# Tuning a minibinder against an adrenodoxin-like protein

The target is an adrenodoxin-like protein.

Target sequence: MTKNFIIINFIDKNGIAKSVEATIGLSVLEIARKNNINIEGACGGALACSTCHVIVDEKFYNKLPKATEDEEDMLDLAFDLKPTSRLGCQVIITSEMDGITLQIPSASRNIMLD

Starting binder: SYIALYFAFLRLVVRQIKKGEISTAEDLRRFSRRFIRSVASQISEEERRELERMIERFENNDFRDLKEQVIRRAAERQ

A model of the two together, with the target as the first chain:
Amino acid sequence: MTKNFIIINFIDKNGIAKSVEATIGLSVLEIARKNNINIEGACGGALACSTCHVIVDEKFYNKLPKATEDEEDMLDLAFDLKPTSRLGCQVIITSEMDGITLQIPSASRNIMLD
Amino acid sequence: SYIALYFAFLRLVVRQIKKGEISTAEDLRRFSRRFIRSVASQISEEERRELERMIERFENNDFRDLKEQVIRRAAERQ
């Protein structure tokens, strides 16, 4: 039987790790929501906010498709950006991501809503 | 909705900073007024006032930090 999922890891703002099954083809945001990971997504993945900000581990960051200019512009609005920050709605699960770790930022506030 | 317009405004501000067309608070205020005028027909008077209040708050409290982050990240990607 060929599995259509990988295992990915979320680390919350307190450093607590949770490993979840991530269906290939879904976004990191969708996986997080399915698994009750405490991540916002105010626009529901429409690339109209930056609340689904996650920090990708360095081992995997350069393996991901590059963020589009639109993602980069929206990401610039996120609080507490790191060099490997991405928007979780724009990162689509592939088999190459098995074991990837995603850090939930400690400040999820968005300049747009403060 | 006017909240979606506010997000669109912020996204456009980021783009204008990267182009060098917004660098000072005065540049931002000019852009903001043009933006509000361009969308005024899409929203009610109440919604327009709320959008203006949100934009004014951004102008006064958040623009400097956003500009610094945008410029820093653009330089890091060069």

Every structure and every gain or loss in binding described here is a computational prediction, untested by experiment.

## Charged side chains and their neighbors

The first design changes the binder's arginine 11 to valine, lysine 18 to isoleucine and arginine 57 to alanine. Predicted affinity decreases relative to the starting binder, which serves as the reference.

In the reference, Arg11 on helix 1 forms a salt bridge with the target's Asp70, hydrogen-bonds to the backbone of Leu47 and rests against Met74. Binder Lys18 pairs with the target's Asp73 and Asp76, while Arg57 on helix 3 only grazes target Asp114. The mutant cannot be placed reliably on the target. Losing positive charge opposite an acidic surface is a plausible cause, though no single mutation can be blamed.

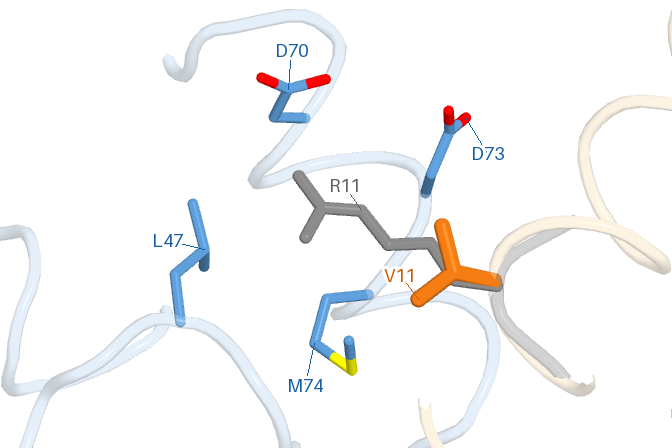
Arginine 11 to valine, overlaid on the reference pose, with the old side chain gray, the new one orange, and target Leu47, Asp70, Asp73 and Met74 blue. Dashes in these pictures mark polar contacts in a single prediction; the text goes by what most predictions agree on, which may be fewer bonds.

Next come lysine 18 to histidine, leucine 66 to isoleucine and arginine 73 to histidine, which together are predicted to weaken binding. On helix 3 of the reference, Leu66 touches the target's Leu77 and Ile111, and Arg73 forms salt bridges with target Glu72 and Asp76 while lying against Leu81. The new contacts are uncertain, but histidine is shorter than lysine or arginine and mostly uncharged at neutral pH, so it probably replaces them poorly.

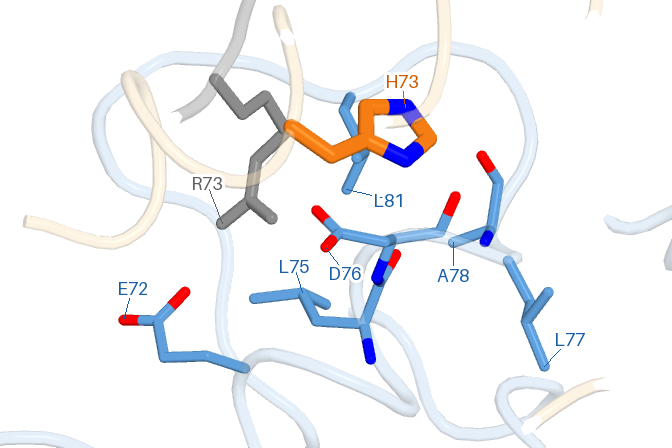
Arginine 73 to histidine, overlaid on the reference pose, near target Glu72, Asp76 and Leu81.

Changing only lysine 18 to arginine also lowers predicted affinity. The positive charge that faced the target's Asp73 and Asp76 is preserved, yet the model no longer settles on a binding geometry. Charge alone is apparently not enough here: lysine's compact amino group may fit these aspartates better than arginine's broad, flat tip.

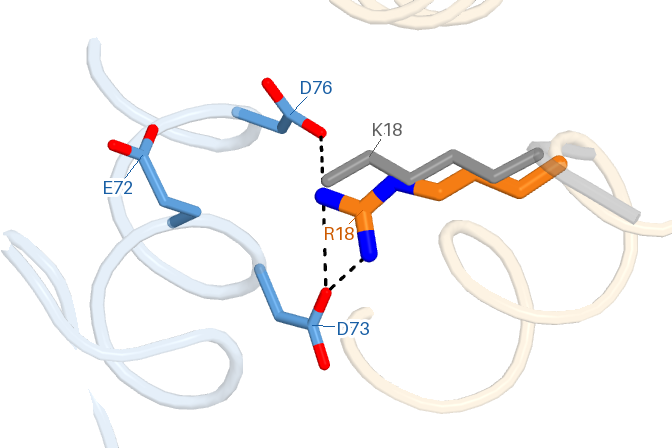
Lysine 18 to arginine, with target Glu72, Asp73 and Asp76.

With arginine 57 to aspartate, predicted binding is essentially unchanged. Arg57 only brushes the target's Asp114, and Asp57 finds no lasting partner. Elsewhere, binder Phe7 loses touch with target Leu113, and binder Leu10 with target Met112. That a charge reversal is tolerated suggests position 57 contributes little in this setting. The starting binder remains the reference.

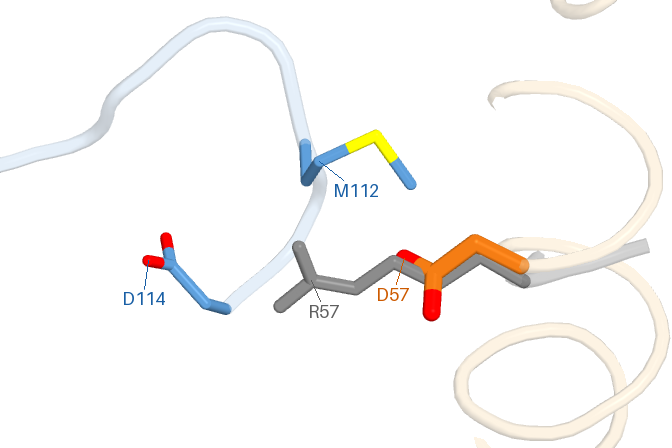
Arginine 57 to aspartate, with target Met112 and Asp114.

## The contact face of helix 1

A design combining phenylalanine 7 to tryptophan, leucine 10 to isoleucine and methionine 54 to arginine is predicted to bind more weakly. In the reference, Phe7 sits among the target's loop residues Ala48, Cys49, Met112 and Leu113, and Leu10 meets target Leu77 and Met112. Met54, on helix 3, has no consistent contact with the target. With three mutations and no trustworthy model of the complex, the cause cannot be assigned.

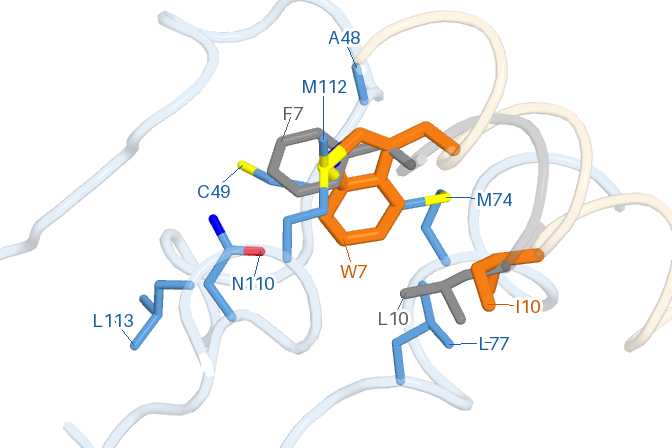
Phenylalanine 7 to tryptophan and leucine 10 to isoleucine, near target Ala48, Cys49, Leu77 and Met112.

Predicted affinity also falls with arginine 11 to glutamate, lysine 18 to isoleucine and valine 70 to alanine. Although the new arrangement is unclear, the chemistry suggests why. Glu11 puts a negative charge where arginine paired with the target's Asp70, Ile18 cannot form salt bridges with target Asp73 and Asp76, and Ala70 trims a helix 3 side chain that leaned on that same Asp76.

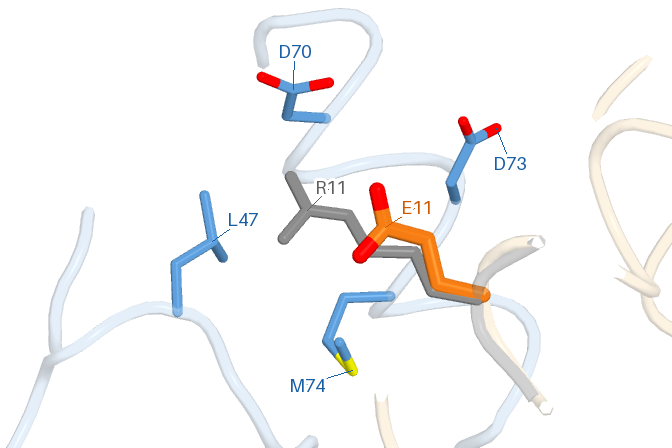
Arginine 11 to glutamate, overlaid on the reference pose, with target Leu47, Asp70, Asp73 and Met74.

On its own, phenylalanine 7 to tryptophan is predicted to strengthen binding. The larger ring keeps the target's Ala48, Cys49 and Leu113, gives up Met112, and adds Ser50, Thr51, Met74, Leu77 and Asn110. It appears to fill the space between the target's loops and its helix more completely than phenylalanine does.

This design becomes the reference. It also suggests that the earlier triple mutant containing Trp7 was held back by Ile10, Arg54 or both. A useful mutation can be hidden by its companions.

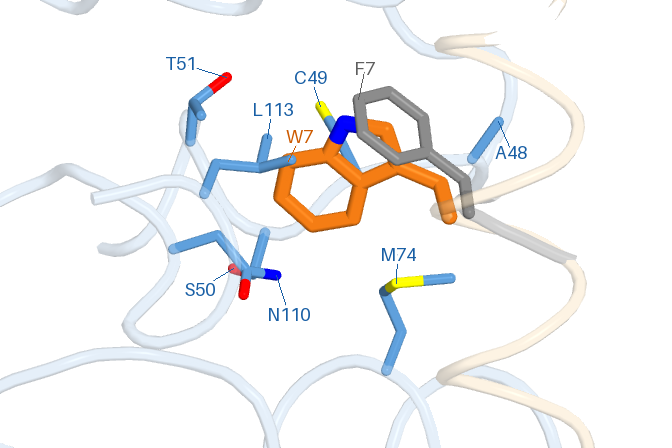
Phenylalanine 7 to tryptophan, among target Ala48, Cys49, Ser50, Thr51, Met74, Asn110 and Leu113.

## The middle of helix 3

The next design changes leucine 66 to glycine, glutamine 69 to valine and valine 70 to leucine, and predicted affinity drops sharply. In the reference, Leu66 lies against target Leu77 and Met112, Gln69 hydrogen-bonds to the target backbone at Asp76 and Ala78, and Val70 touches Asp76. No dependable complex emerges for the mutant. Glycine removes a hydrophobic side chain and tends to destabilize helices, and valine's side chain cannot hydrogen-bond, so there may be several causes.

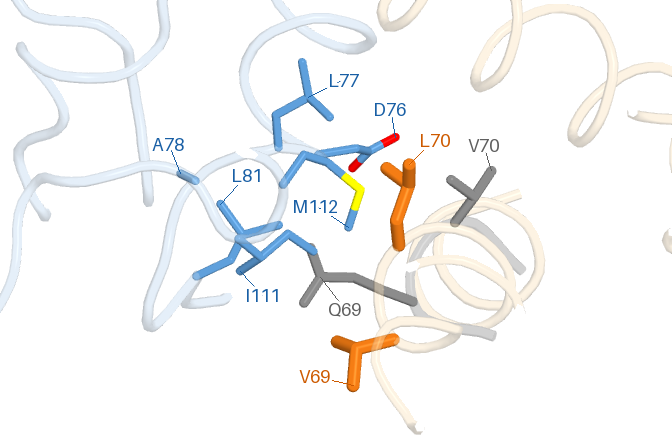
Glutamine 69 to valine and valine 70 to leucine, near target Asp76, Leu77, Ala78 and Leu81.

Valine 70 to asparagine, made alone, is predicted to weaken binding greatly. Valine sits against the target's Asp76, whereas the asparagine mutant cannot be positioned with any certainty. A polar residue might seem a natural neighbor for aspartate, but this site may instead need a compact nonpolar group, either to fit the target or to support the binder's own fold.

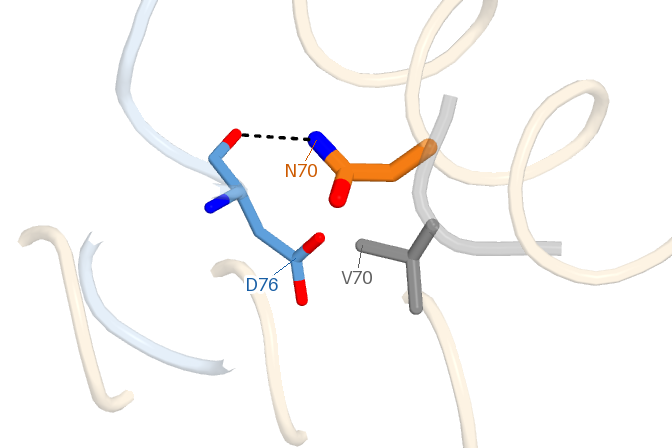
Valine 70 to asparagine, beside target Asp76.

Arginine 34 to glutamate, aspartate 62 to glutamate and glutamate 68 to proline together bring a large increase in predicted affinity. Asp62 rested against the target's Met112, while Glu62, longer by one carbon, forms a salt bridge with target Arg109. Helix 1 also meets this target loop differently: Tyr6 trades Met112 for Ile111, Trp7 trades Asn110 for Arg109 and Ile111, and Leu10 loses Met112.

Position 34 on helix 2 and position 68 on helix 3 make no stable contact with the target before or after. The new salt bridge is therefore an attractive explanation, but it is not tested alone, and a proline could alter the shape of its helix. All three mutations join Trp7 in the new reference.

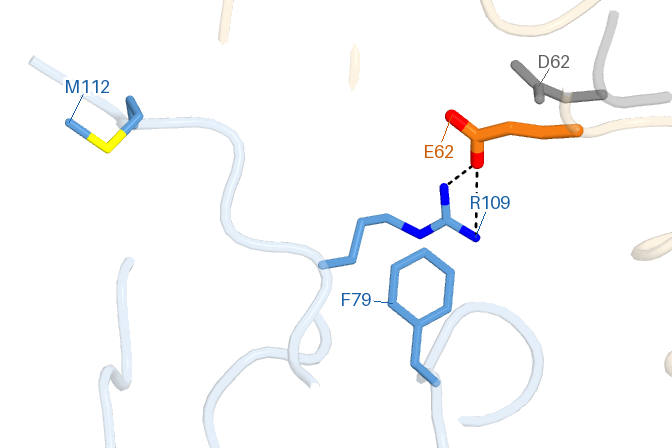
Aspartate 62 to glutamate, with target Phe79, Arg109 and Met112.

## The hydrophobic center and the rim

Combining tryptophan 7 to tyrosine, leucine 10 to isoleucine and arginine 77 to glycine is predicted to weaken binding substantially. In the reference, Trp7 reaches from the target's Cys49 loop to Met74, Leu77, Arg109 and Ile111. Leu10 also touches target Leu77, and the binder's Arg77 pairs with target Glu72. The mutant's placement is unresolved, but a smaller ring, a differently branched neighbor and a lost salt bridge could each contribute.

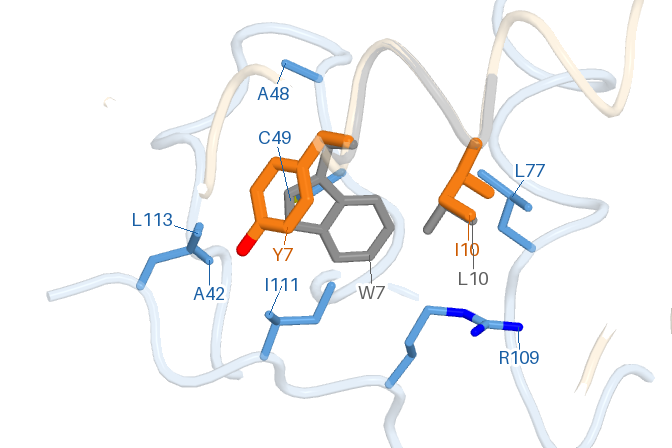
Tryptophan 7 to tyrosine and leucine 10 to isoleucine, overlaid on the reference pose, near target Cys49, Leu77, Arg109 and Ile111.

Arginine 48 to leucine leaves predicted affinity about where it was. Neither side chain at this helix 3 position engages the target consistently, which probably explains why exchanging a charge for a hydrophobic group matters so little. The mutation is not kept.

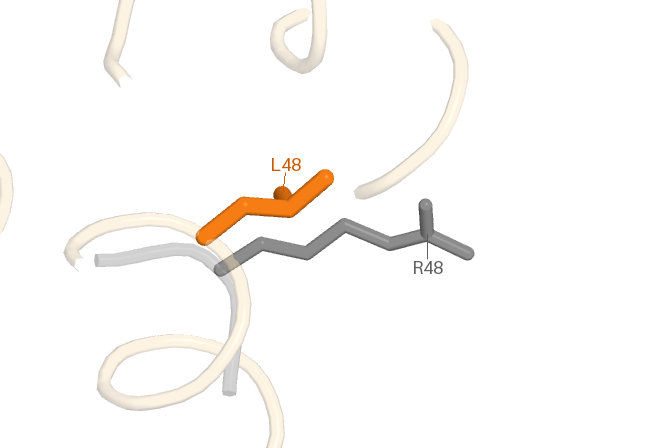
Arginine 48 to leucine, with no target residue near enough to show.

Alanine 74 to glutamine likewise makes no appreciable difference to predicted binding. This binder position lies near the end of helix 3, and even the longer glutamine finds no steady partner on the target. The reference keeps its alanine.

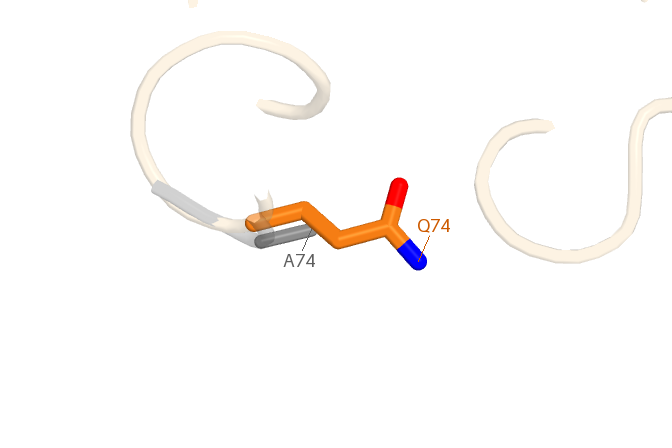
Alanine 74 to glutamine, with no target residue in drawing range.

Another design changes alanine 8 to glutamate, glutamate 50 to methionine and arginine 77 to isoleucine. Predicted affinity increases. Where Glu50 had no regular contact, Met50 meets the target's Leu113. Its helix 3 neighbors Arg53 and Met54 now touch Leu113 too, and binder Arg57 hydrogen-bonds to the backbone of target Ile111.

Binder Ile77 stays against target Glu72 without the salt bridge, Gln69 loses target Leu81, and position 8 on helix 1 remains out of contact. A better hydrophobic seat for the target's C-terminal tail plausibly outweighs the losses, though Met50 is not tested separately. All three mutations pass into the reference.

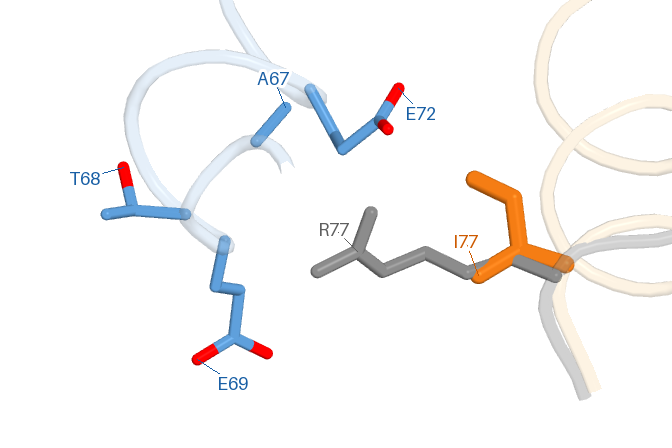
Arginine 77 to isoleucine, with target Ala67, Thr68, Glu69 and Glu72.

After isoleucine 77 to lysine, predicted binding holds roughly level. Like isoleucine, lysine touches the target's Glu72 without forming a salt bridge, and binder Gln69 regains target Leu81. Restoring positive charge at this edge seems to offer little, so Ile77 stays.

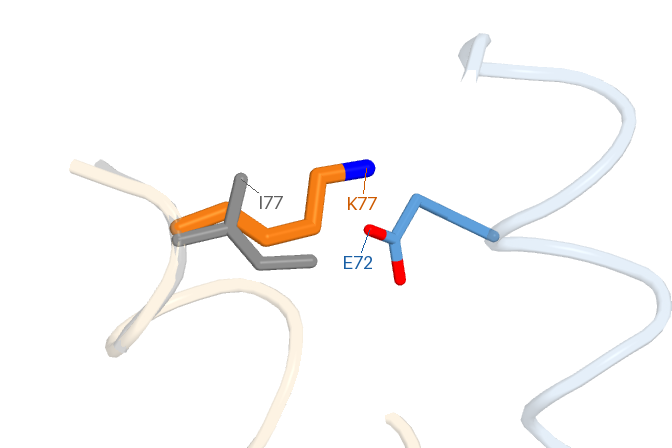
Isoleucine 77 to lysine, beside target Glu72.

## The pocket beside the target's acidic helix

Tryptophan 7 to phenylalanine, glutamine 69 to tryptophan and arginine 73 to leucine produce a steep fall in predicted affinity. The complex cannot be modelled with confidence, but the reference shows what is at stake. Phenylalanine shrinks the ring that reaches target Met74 and Leu77. Trp69 puts bulk where glutamine hydrogen-bonds to the backbone of target Asp76, and Leu73 cannot reproduce arginine's salt bridges with target Glu72 and Asp76.

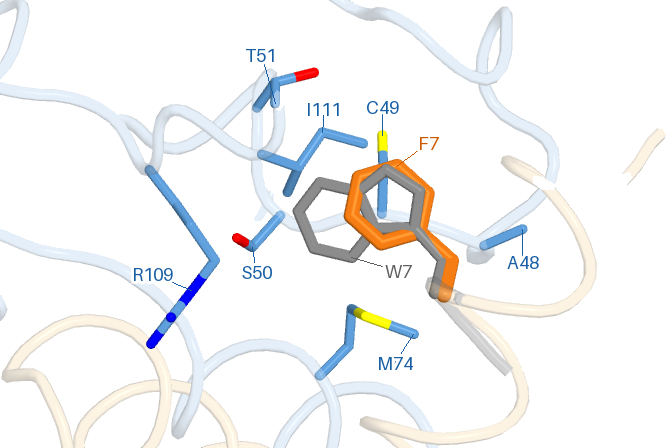
Tryptophan 7 to phenylalanine, overlaid on the reference pose, near target Cys49, Thr51, Met74, Arg109 and Ile111.

The single mutation tryptophan 7 to serine is predicted to weaken binding severely. Serine hydrogen-bonds to the backbone of target Ala48 and touches Met112, but loses Cys49, Thr51, Met74, Leu77, Arg109 and Ile111. The binder shifts: Ile3 and Tyr6 leave target Ile111, and Met50 leaves target Leu113. New contacts from binder Arg11 and Glu62 apparently cannot make up for a largely vacated pocket.

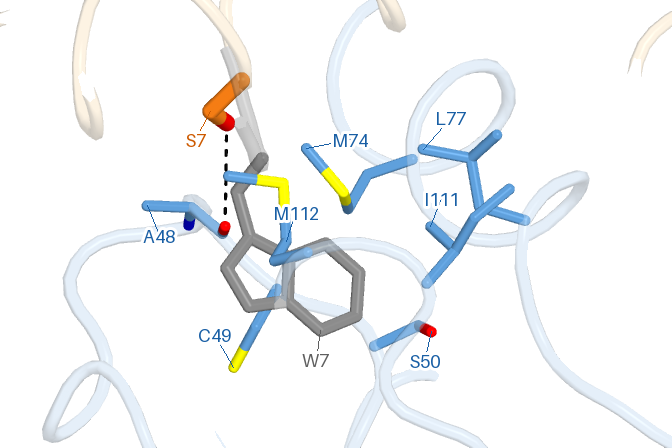
Tryptophan 7 to serine, near target Ala48, Cys49, Met74, Leu77 and Met112.

With tryptophan 7 to tyrosine alone, predicted affinity is again far lower. Tyrosine retains the target's Ala48, Cys49 and Ile111 but misses Thr51, Met74, Leu77 and Arg109. Binder Arg11 recovers its salt bridge with target Asp70, while Ile3 and Ile77 lose target Ile111 and Glu72, respectively. Being aromatic seems insufficient without tryptophan's size and shape, and the reference stands.

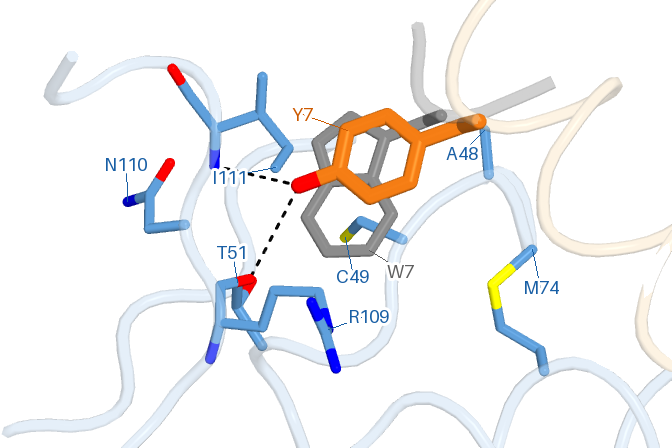
Tryptophan 7 to tyrosine, near target Ala48, Cys49, Thr51, Met74, Arg109 and Ile111.

## The whole interface

The best design overall carries Trp7, Glu8, Glu34, Met50, Glu62, Pro68 and Ile77. It is predicted to bind far more strongly than the starting binder, and its interface is modelled with confidence.

Final binder: SYIALYWEFLRLVVRQIKKGEISTAEDLRRFSREFIRSVASQISEEERRMLERMIERFENNEFRDLKPQVIRRAAEIQ

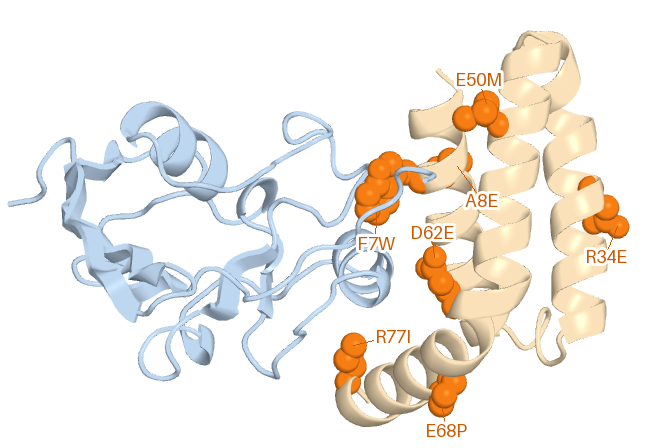
The final complex, with the target pale blue, the binder pale orange and the side chains that differ from the start as orange spheres.

The predictions most clearly favor tryptophan at binder position 7, where it spans the target's Ala48 to Thr51 loop, Met74, Leu77, Arg109 and Ile111. Phenylalanine, tyrosine and serine all fare worse. Nearby, binder Leu10, Val14 and Leu66 cover target Leu77, and Ile3 and Tyr6 meet target Ile111, although their individual contributions are untested.

Along the target's acidic helix, the favored binder presents positive charge: Arg15 to Glu69 and Asp73, Lys18 to Asp73 and Asp76, and Arg73 to Glu72 and Asp76. It also keeps Arg11 against target Met74, Gln69 as a hydrogen-bond partner for the target backbone, and the nonpolar Val70 against Asp76. At the target's tail, the predictions favor designs with Glu62 opposite Arg109 and Met50 beside Leu113, with the caveat that each arrives alongside other mutations.

The changes to avoid, by these predictions, are a smaller side chain at binder position 7, arginine at 18, asparagine at 70, and combinations that strip positive charge from 11, 18 or 73. Binder positions 48, 74 and 77 appear more forgiving, as the single mutations tried there leave predicted affinity about the same.